Designing a minibinder against the toxin HicA

We begin with a 90-residue helical minibinder that rests a loop and three of its four helices against the bacterial toxin HicA.

Target: MQYQYCMGKRDKLLAQMRTAPQNVTYDELFALCIDVFGQARQNAGSHAKFQTPWPGPRINIQKGSGGKAKQYQVGQVLAAIERMEGESP

Starting design: SKGLSLKEKKKLMKKRFMKKMKKLAKKNGLELSEKDIERFFYEQMGEGEGEEPMDEEQVEDVLYLLKSKPFEKVMLRPLKMFAEKVKKEQ

Predicted complex (target, then binder):
């Protein structure tokens, strides 16, 4: 599968998630989660749940103050993406 | 989870979160009072002012995460940034 058209934008967001997670918006994180995990299992416009490819707790994200994502949820998403990349052949 | 109300689970989540953050702060040389760590909890978990309450599934997922070693890695940078903010307020 080719993500050539999204690579620069995704890489910038991932870098922001590593260095300045407090600046990540919910909308940015939601779009990333759709791209990475697929359709939300639950979506209420201000919070969503996603299934990971492994057993365990789902990814929960929610809109916080000022439309920002919660920092721990940003970190959780980042960790999940890094796990998926580390497990790729 | 079993036998605990949502309110009781939230209290357990807060207790465990604060305990883990106190240990993480000490390990990294961060000077944060009990009140500072409690403030950090409310900022991170969204149960404070003007934010949507966590549902039971979210609380259970957080309780699971709080048992895990990767959660400390996720929280270290936010905790350090919070400690810098507290220092500036003094």
């Amino acid at each position: 599968m080719q993500y050539q058209y999204c690579m620069g934008k995704r890489d910038k967001l991932l870098a922001q998630m590593r260095t300045a997670p407090q600046n990540v918006t919910y909308d940015e994180l939601f779009a990333l989660c759709i791209d990475v995990f697929g359709q939300a299992r639950q979506n209420a416009g201000s919070h969503a749940k996603f299934q990971t490819p492994w057993p365990g707790p789902r990814i929960n994200i929610q809109k916080g103050s000022g439309g920002k994502a919660k920092q721990y949820q940003v970190g959780q998403v980042l960790a999940a993406i890094e796990r998926m990349e580390g497990e790729s052949p | 989870s079993k036998g605990l109300s949502l309110k009781e689970k939230k209290k357990l989540m807060k207790k465990r979160f604060m305990k883990k953050m106190k240990k993480l702060a000490k390990k990294n040389g961060l000077e944060l009072s009990e009140k500072d760590i409690e403030r950090f909890f409310y900022e991170q978990m969204g149960e404070g002012e003007g934010e949507e309450p966590m549902d039971e599934e979210q609380v259970e997922d957080v309780l699971y995460l709080l048992k895990s070693k990767p959660f400390e890695k996720v929280m270290l940078r936010p905790l350090k940034m919070f400690a810098e903010k507290v220092k500036k307020e003094q």

I'll mark target residues with "HicA"; all others are the binder's. The acidic D55, E57 and D61 face HicA K49 and R58, while M45, V62, V74 and M75 gather around HicA Y72. Every structure and outcome here is computed, with no experiment behind it. This design is our current lead, and mutations carry forward only when a variant replaces it.

1. We first try Q44K/R77Q/M81F. Q44 grazes HicA K70, Q71 and Y72, while R77 and M81 rest on HicA P21 and Q22. The variant is expected to be a far weaker binder. It cannot be placed reliably on the target, so contacts cannot tell us which mutation is responsible.

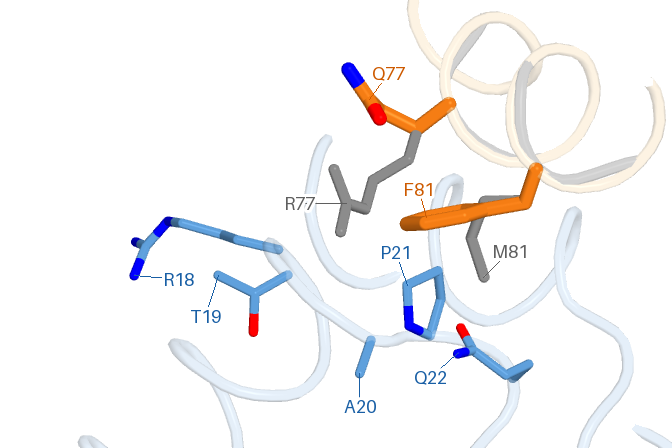
R77Q/M81F near HicA P21 and Q22, overlaid on the earlier pose, with old side chains gray, new ones orange and target residues blue. Only one of the repeated predictions is pictured each time, with dashes for its possible hydrogen bonds; a bond that most other predictions lack is treated as absent in the text.

2. E51N/D61N removes two charges that pair with HicA K70 and R58, respectively. Expected binding is about the same. N51 makes only glancing contacts, but N61 hydrogen-bonds to HicA Q76 and the backbone of HicA R58, perhaps offsetting the lost salt bridges.

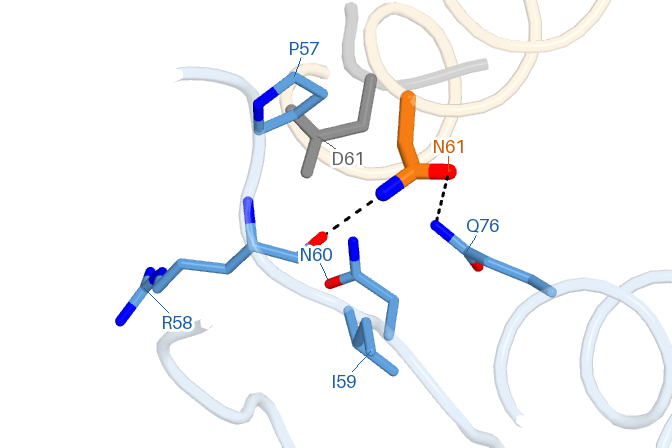
D61N beside HicA P57, R58, N60 and Q76.

3. E31N changes a loop residue with no lasting target contact. This is expected to be an equally good binder. N31 also stays clear, and the hydrogen bond from E52 to HicA S46 disappears at no apparent cost.

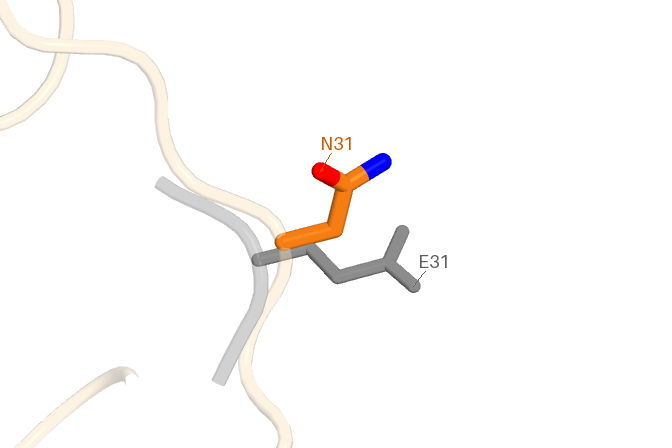
E31N, with no target residue close enough to show.

4. D55E lengthens the loop side chain that forms a salt bridge with HicA K49. We expect a weaker binder. E55 merely brushes HicA H47, and D61 loses its hydrogen bond to HicA N60. Since the charge is unchanged, geometry probably matters here.

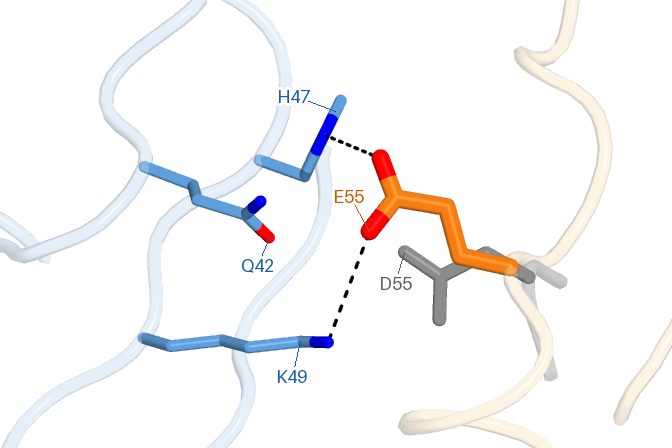
D55E with HicA Q42, H47 and K49.

5. Now consider D61H, where the aspartate touches HicA P57, R58 and N60. Predicted binding hardly moves. H61 still lies against HicA P57 and hydrogen-bonds to the backbone of HicA R58, suggesting that this position needs no negative charge.

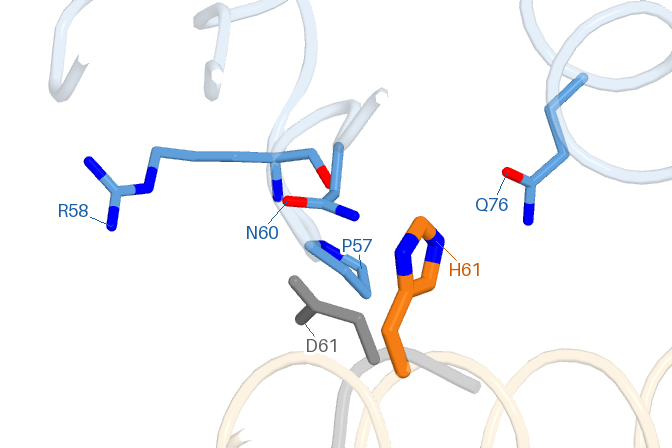
D61H among HicA P57, R58, N60 and Q76.

6. Q44S/E52Q alters a light contact with HicA K70 through Y72 and a hydrogen bond to HicA S46. The result is expected to be a much weaker binder. No dependable pose emerges, leaving the cause open, although both variants that change Q44 have now fared this way.

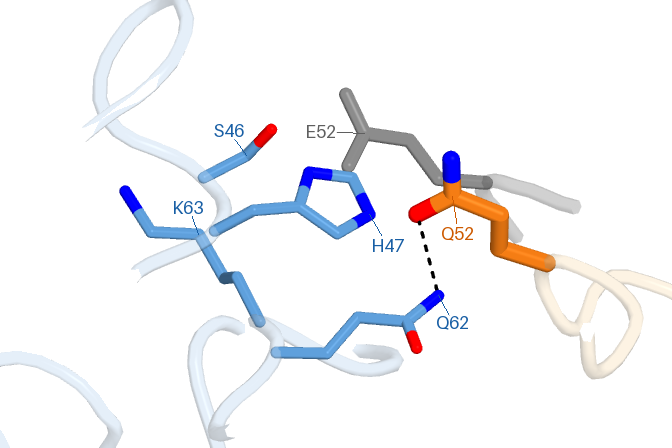
E52Q near HicA S46, H47 and Q62.

7. In K23E/K27E/P78T, the two lysines sit on helix 1 without stable target contacts, and P78, in helix 4, lies against HicA Q71. This is expected to be a far stronger binder, and it becomes the current lead. T78 adds a hydrogen bond to HicA Q71, and the pose shifts, bringing P70 onto HicA A79 and E82. Removing proline may relax the helix, and the glutamates may suit a target rich in basic residues, but we cannot separate these effects.

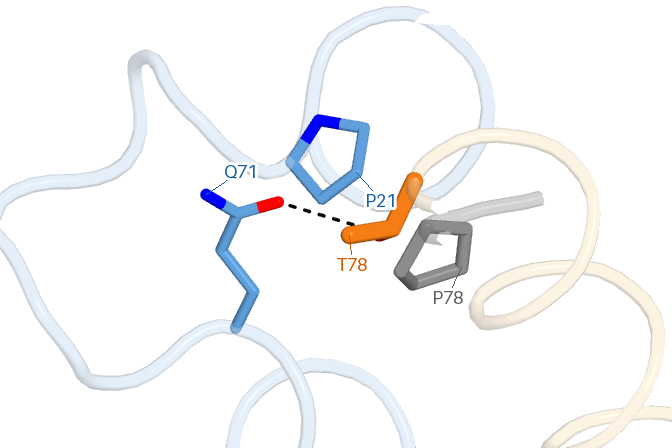
P78T beside HicA P21 and Q71.

8. Next comes Q58M/V74F. Q58, in helix 3, rests on HicA N60, and V74, in helix 4, on HicA P21 and G75. We expect a stronger binder, so both mutations join the current lead. M58 extends to HicA Q62 and F74 to HicA L78. The pose shifts again, and Q44 and M45 form backbone hydrogen bonds with HicA Y72 and K70. Broader nonpolar packing and these bonds plausibly share the credit.

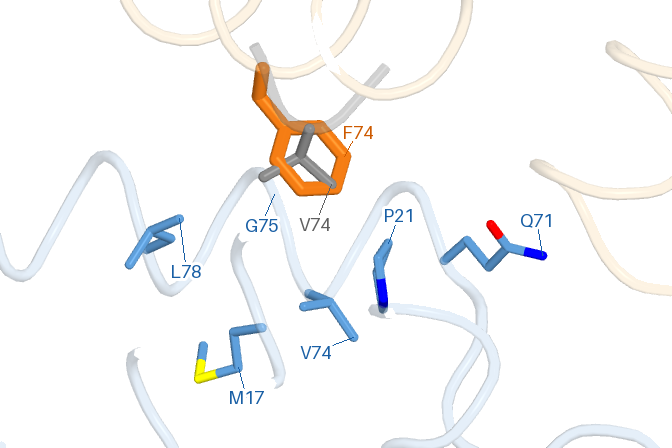
V74F with HicA P21, G75 and L78.

9. M45F replaces the helix 2 methionine that touches HicA Y72 and bonds through its backbone to HicA K70. The prediction is a weaker binder. F45 still meets the tyrosine, but its own backbone bond and that of Q44 are gone. A rigid ring may keep the chains from lining up.

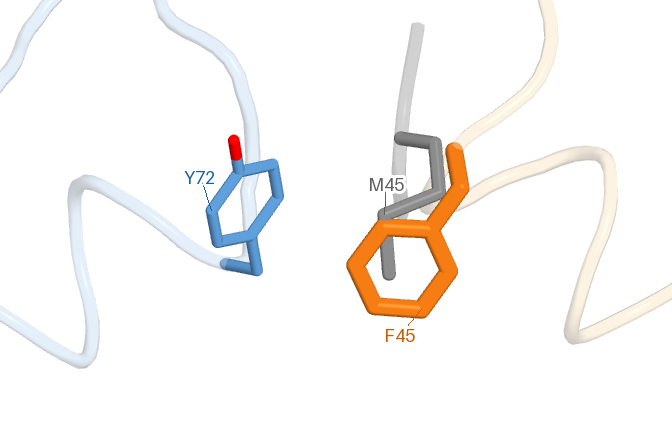
M45F against HicA Y72.

10. Take E43K/D61N/F74I. E43 skims HicA Q71, D61 now makes only light contacts around HicA R58, and F74 covers HicA P21, G75 and L78. A far weaker binder is expected. I74 trades HicA P21 for A79, K43 makes no lasting contact, and Q44 loses its backbone pairing with HicA Y72. D61N was tolerated earlier, so suspicion falls on the other two.

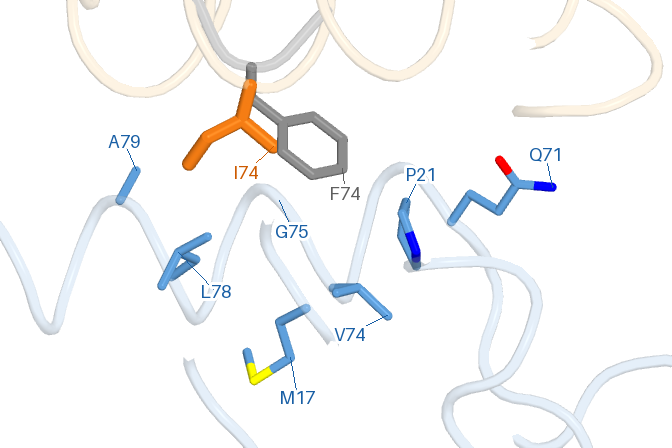
F74I near HicA P21, G75, L78 and A79.

11. P53A/F71A trims a loop proline grazing HicA Q62 and a helix 4 ring lying on HicA Y72 and G75. The pair is expected to make a weaker binder. A71 only brushes HicA A79, and M54 comes off HicA Y72. Thinner packing around that tyrosine is a likely cause, though the proline may contribute.

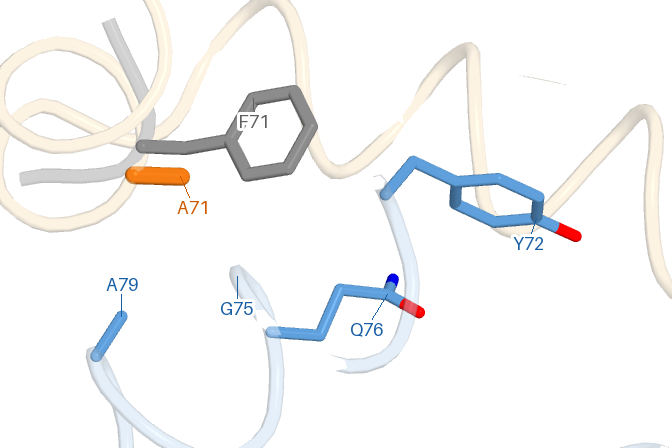
F71A with HicA Y72, G75, Q76 and A79.

12. M58Q/F74I changes the methionine on HicA N60 and Q62 and the ring on HicA P21, G75 and L78. We expect a much weaker binder. Q58 hydrogen-bonds to HicA Q62, but I74 misses HicA P21, and the backbone bonds of Q44 and M45 vanish. The larger side chains may help seat the binder so that those bonds form.

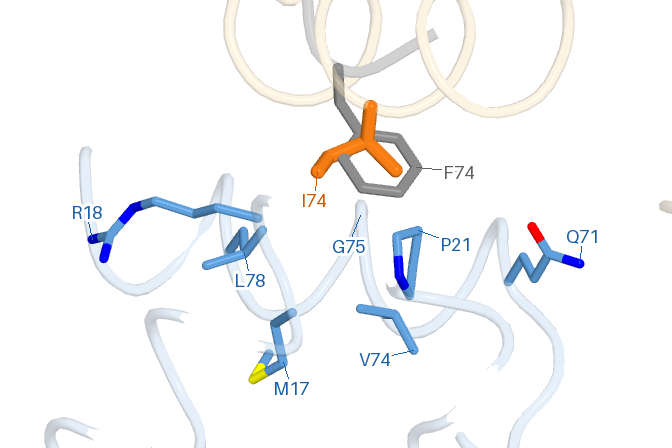
F74I beside HicA P21, G75 and L78.

13. E57S/Y64E alters helix 3, where E57 forms salt bridges with HicA K49 and R58, and Y64 leans on HicA P57. The expected result is a comparable binder. S57 keeps only faint contacts and E64 has no stable one, so this edge of the interface seems to contribute little.

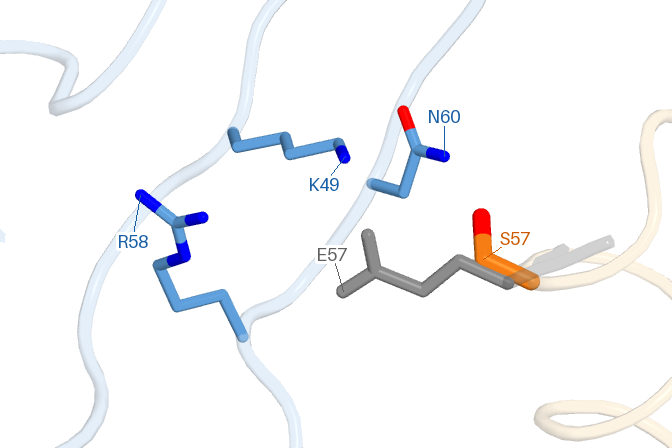
E57S near HicA K49, R58 and N60.

14. K7E/M58Q/F74I combines a helix 1 site away from the interface with the pair resting around HicA N60 and G75. It is expected to be a far weaker binder than the current lead. E7 stays off the target, and although I74 reaches HicA R18, Q44 and M45 again lose their backbone bonds. The added negative charge apparently cannot compensate.

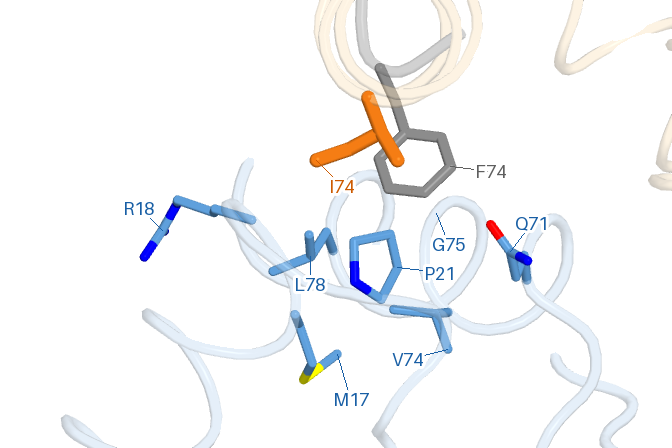
F74I with HicA R18, G75 and L78.

15. M45Y/F74R changes the methionine on HicA Y72 and the ring spanning HicA P21, G75 and L78. Here the model predicts a much weaker binder. R74 hydrogen-bonds to the backbone of HicA G75 but leaves HicA P21 and L78. Y45 loses the same backbone bonds as F45 did, and F71 loses its packing, so both mutations may hurt.

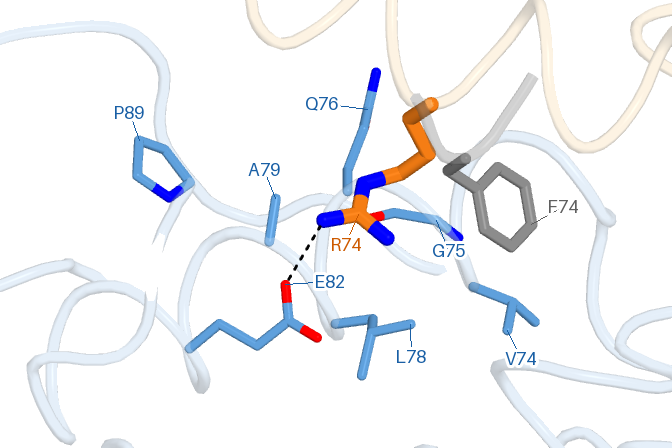
F74R among HicA G75, L78, A79 and E82.

16. T78Y enlarges a residue that by now only grazes HicA P21 and Q71. The variant is expected to be a stronger binder and becomes the current lead. Y78 lies across HicA R18, P21 and G75 and hydrogen-bonds to the backbone of HicA M17, while F74 moves toward HicA A79. Tyrosine probably suits this spot because it offers both a broad face and a polar tip.

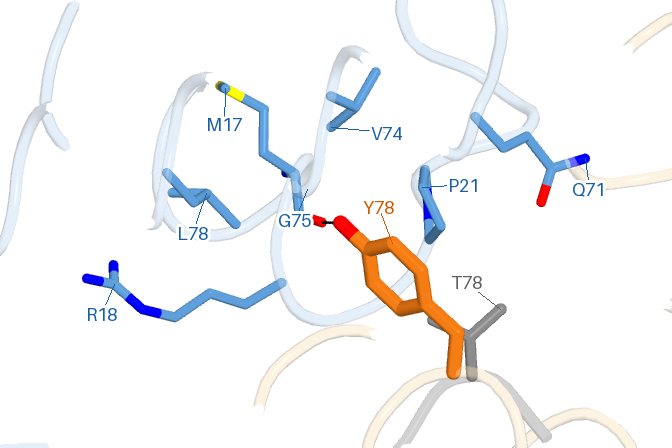
T78Y with HicA M17, R18, P21 and G75.

17. In F74I/M81G, the phenylalanine now touches HicA R18, L78, A79 and E82, and the methionine touches HicA T19. We expect a binder of similar strength. I74 sits on HicA G75, L78 and A79, and G81 makes no lasting contact. With Y78 covering HicA P21, a ring at position 74 may matter less than before.

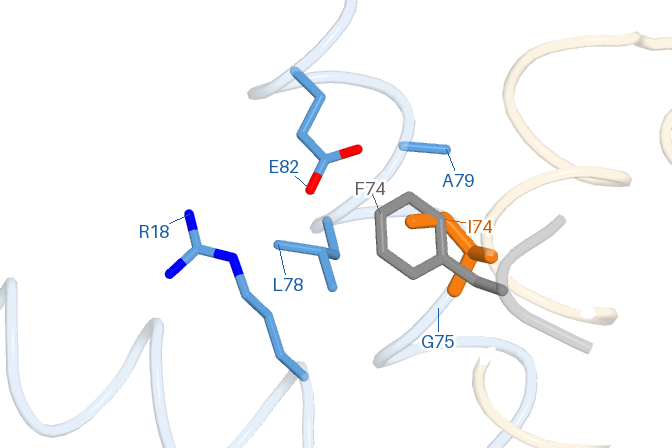
F74I beside HicA G75, L78, A79 and E82.

18. E52L replaces a loop glutamate that skims HicA S46, Q62 and K70. Predicted binding is essentially unchanged. L52 finds no stable partner and E51 lets go of HicA S65, suggesting that these loop contacts are dispensable.

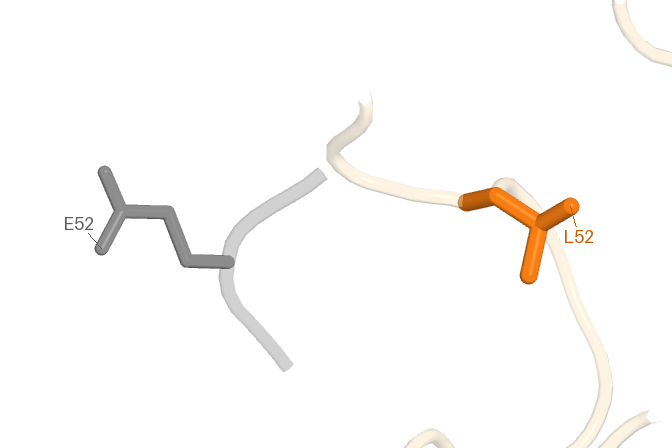
E52L, with the old binder overlaid on the new pose and no target residue near enough to show.

Our best design is therefore variant 16, which carries K23E/K27E/Q58M/V74F/P78Y and is expected to be a far stronger binder than the start.

Final design: SKGLSLKEKKKLMKKRFMKKMKELAKENGLELSEKDIERFFYEQMGEGEGEEPMDEEMVEDVLYLLKSKPFEKFMLRYLKMFAEKVKKEQ

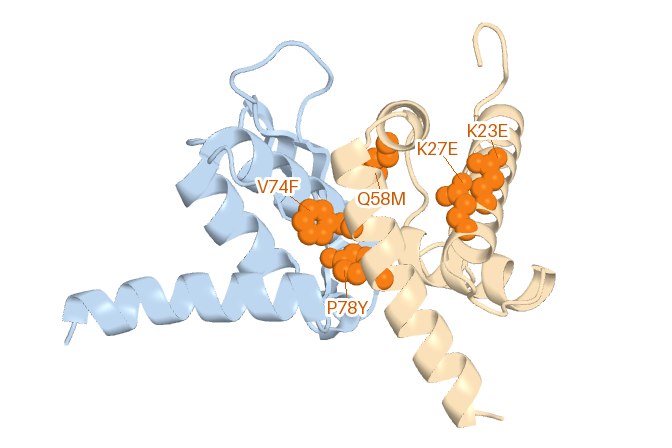
The final complex, with HicA pale blue, the binder pale orange and side chains that differ from the start as orange spheres.

So what does HicA want? The predictions favor nonpolar packing around HicA Y72, supplied by M45, M54, V62, F71 and M75, alongside backbone hydrogen bonds from binder positions 44 to 46 to HicA K70 through Y72. They favor tyrosine at 78, methionine at 58 and a hydrophobic residue at 74, where phenylalanine does well and isoleucine is tolerated only in the variant that has Y78. The choices at 58 and 74, like the glutamates on helix 1, are never tested alone.

The predictions argue against a ring at 45 or a longer acid at 55 and, less certainly because other mutations came along, against replacing Q44, shrinking F71 or putting arginine at 74. The salt bridges from positions 51, 57 and 61 appear to matter less than close packing and backbone pairing.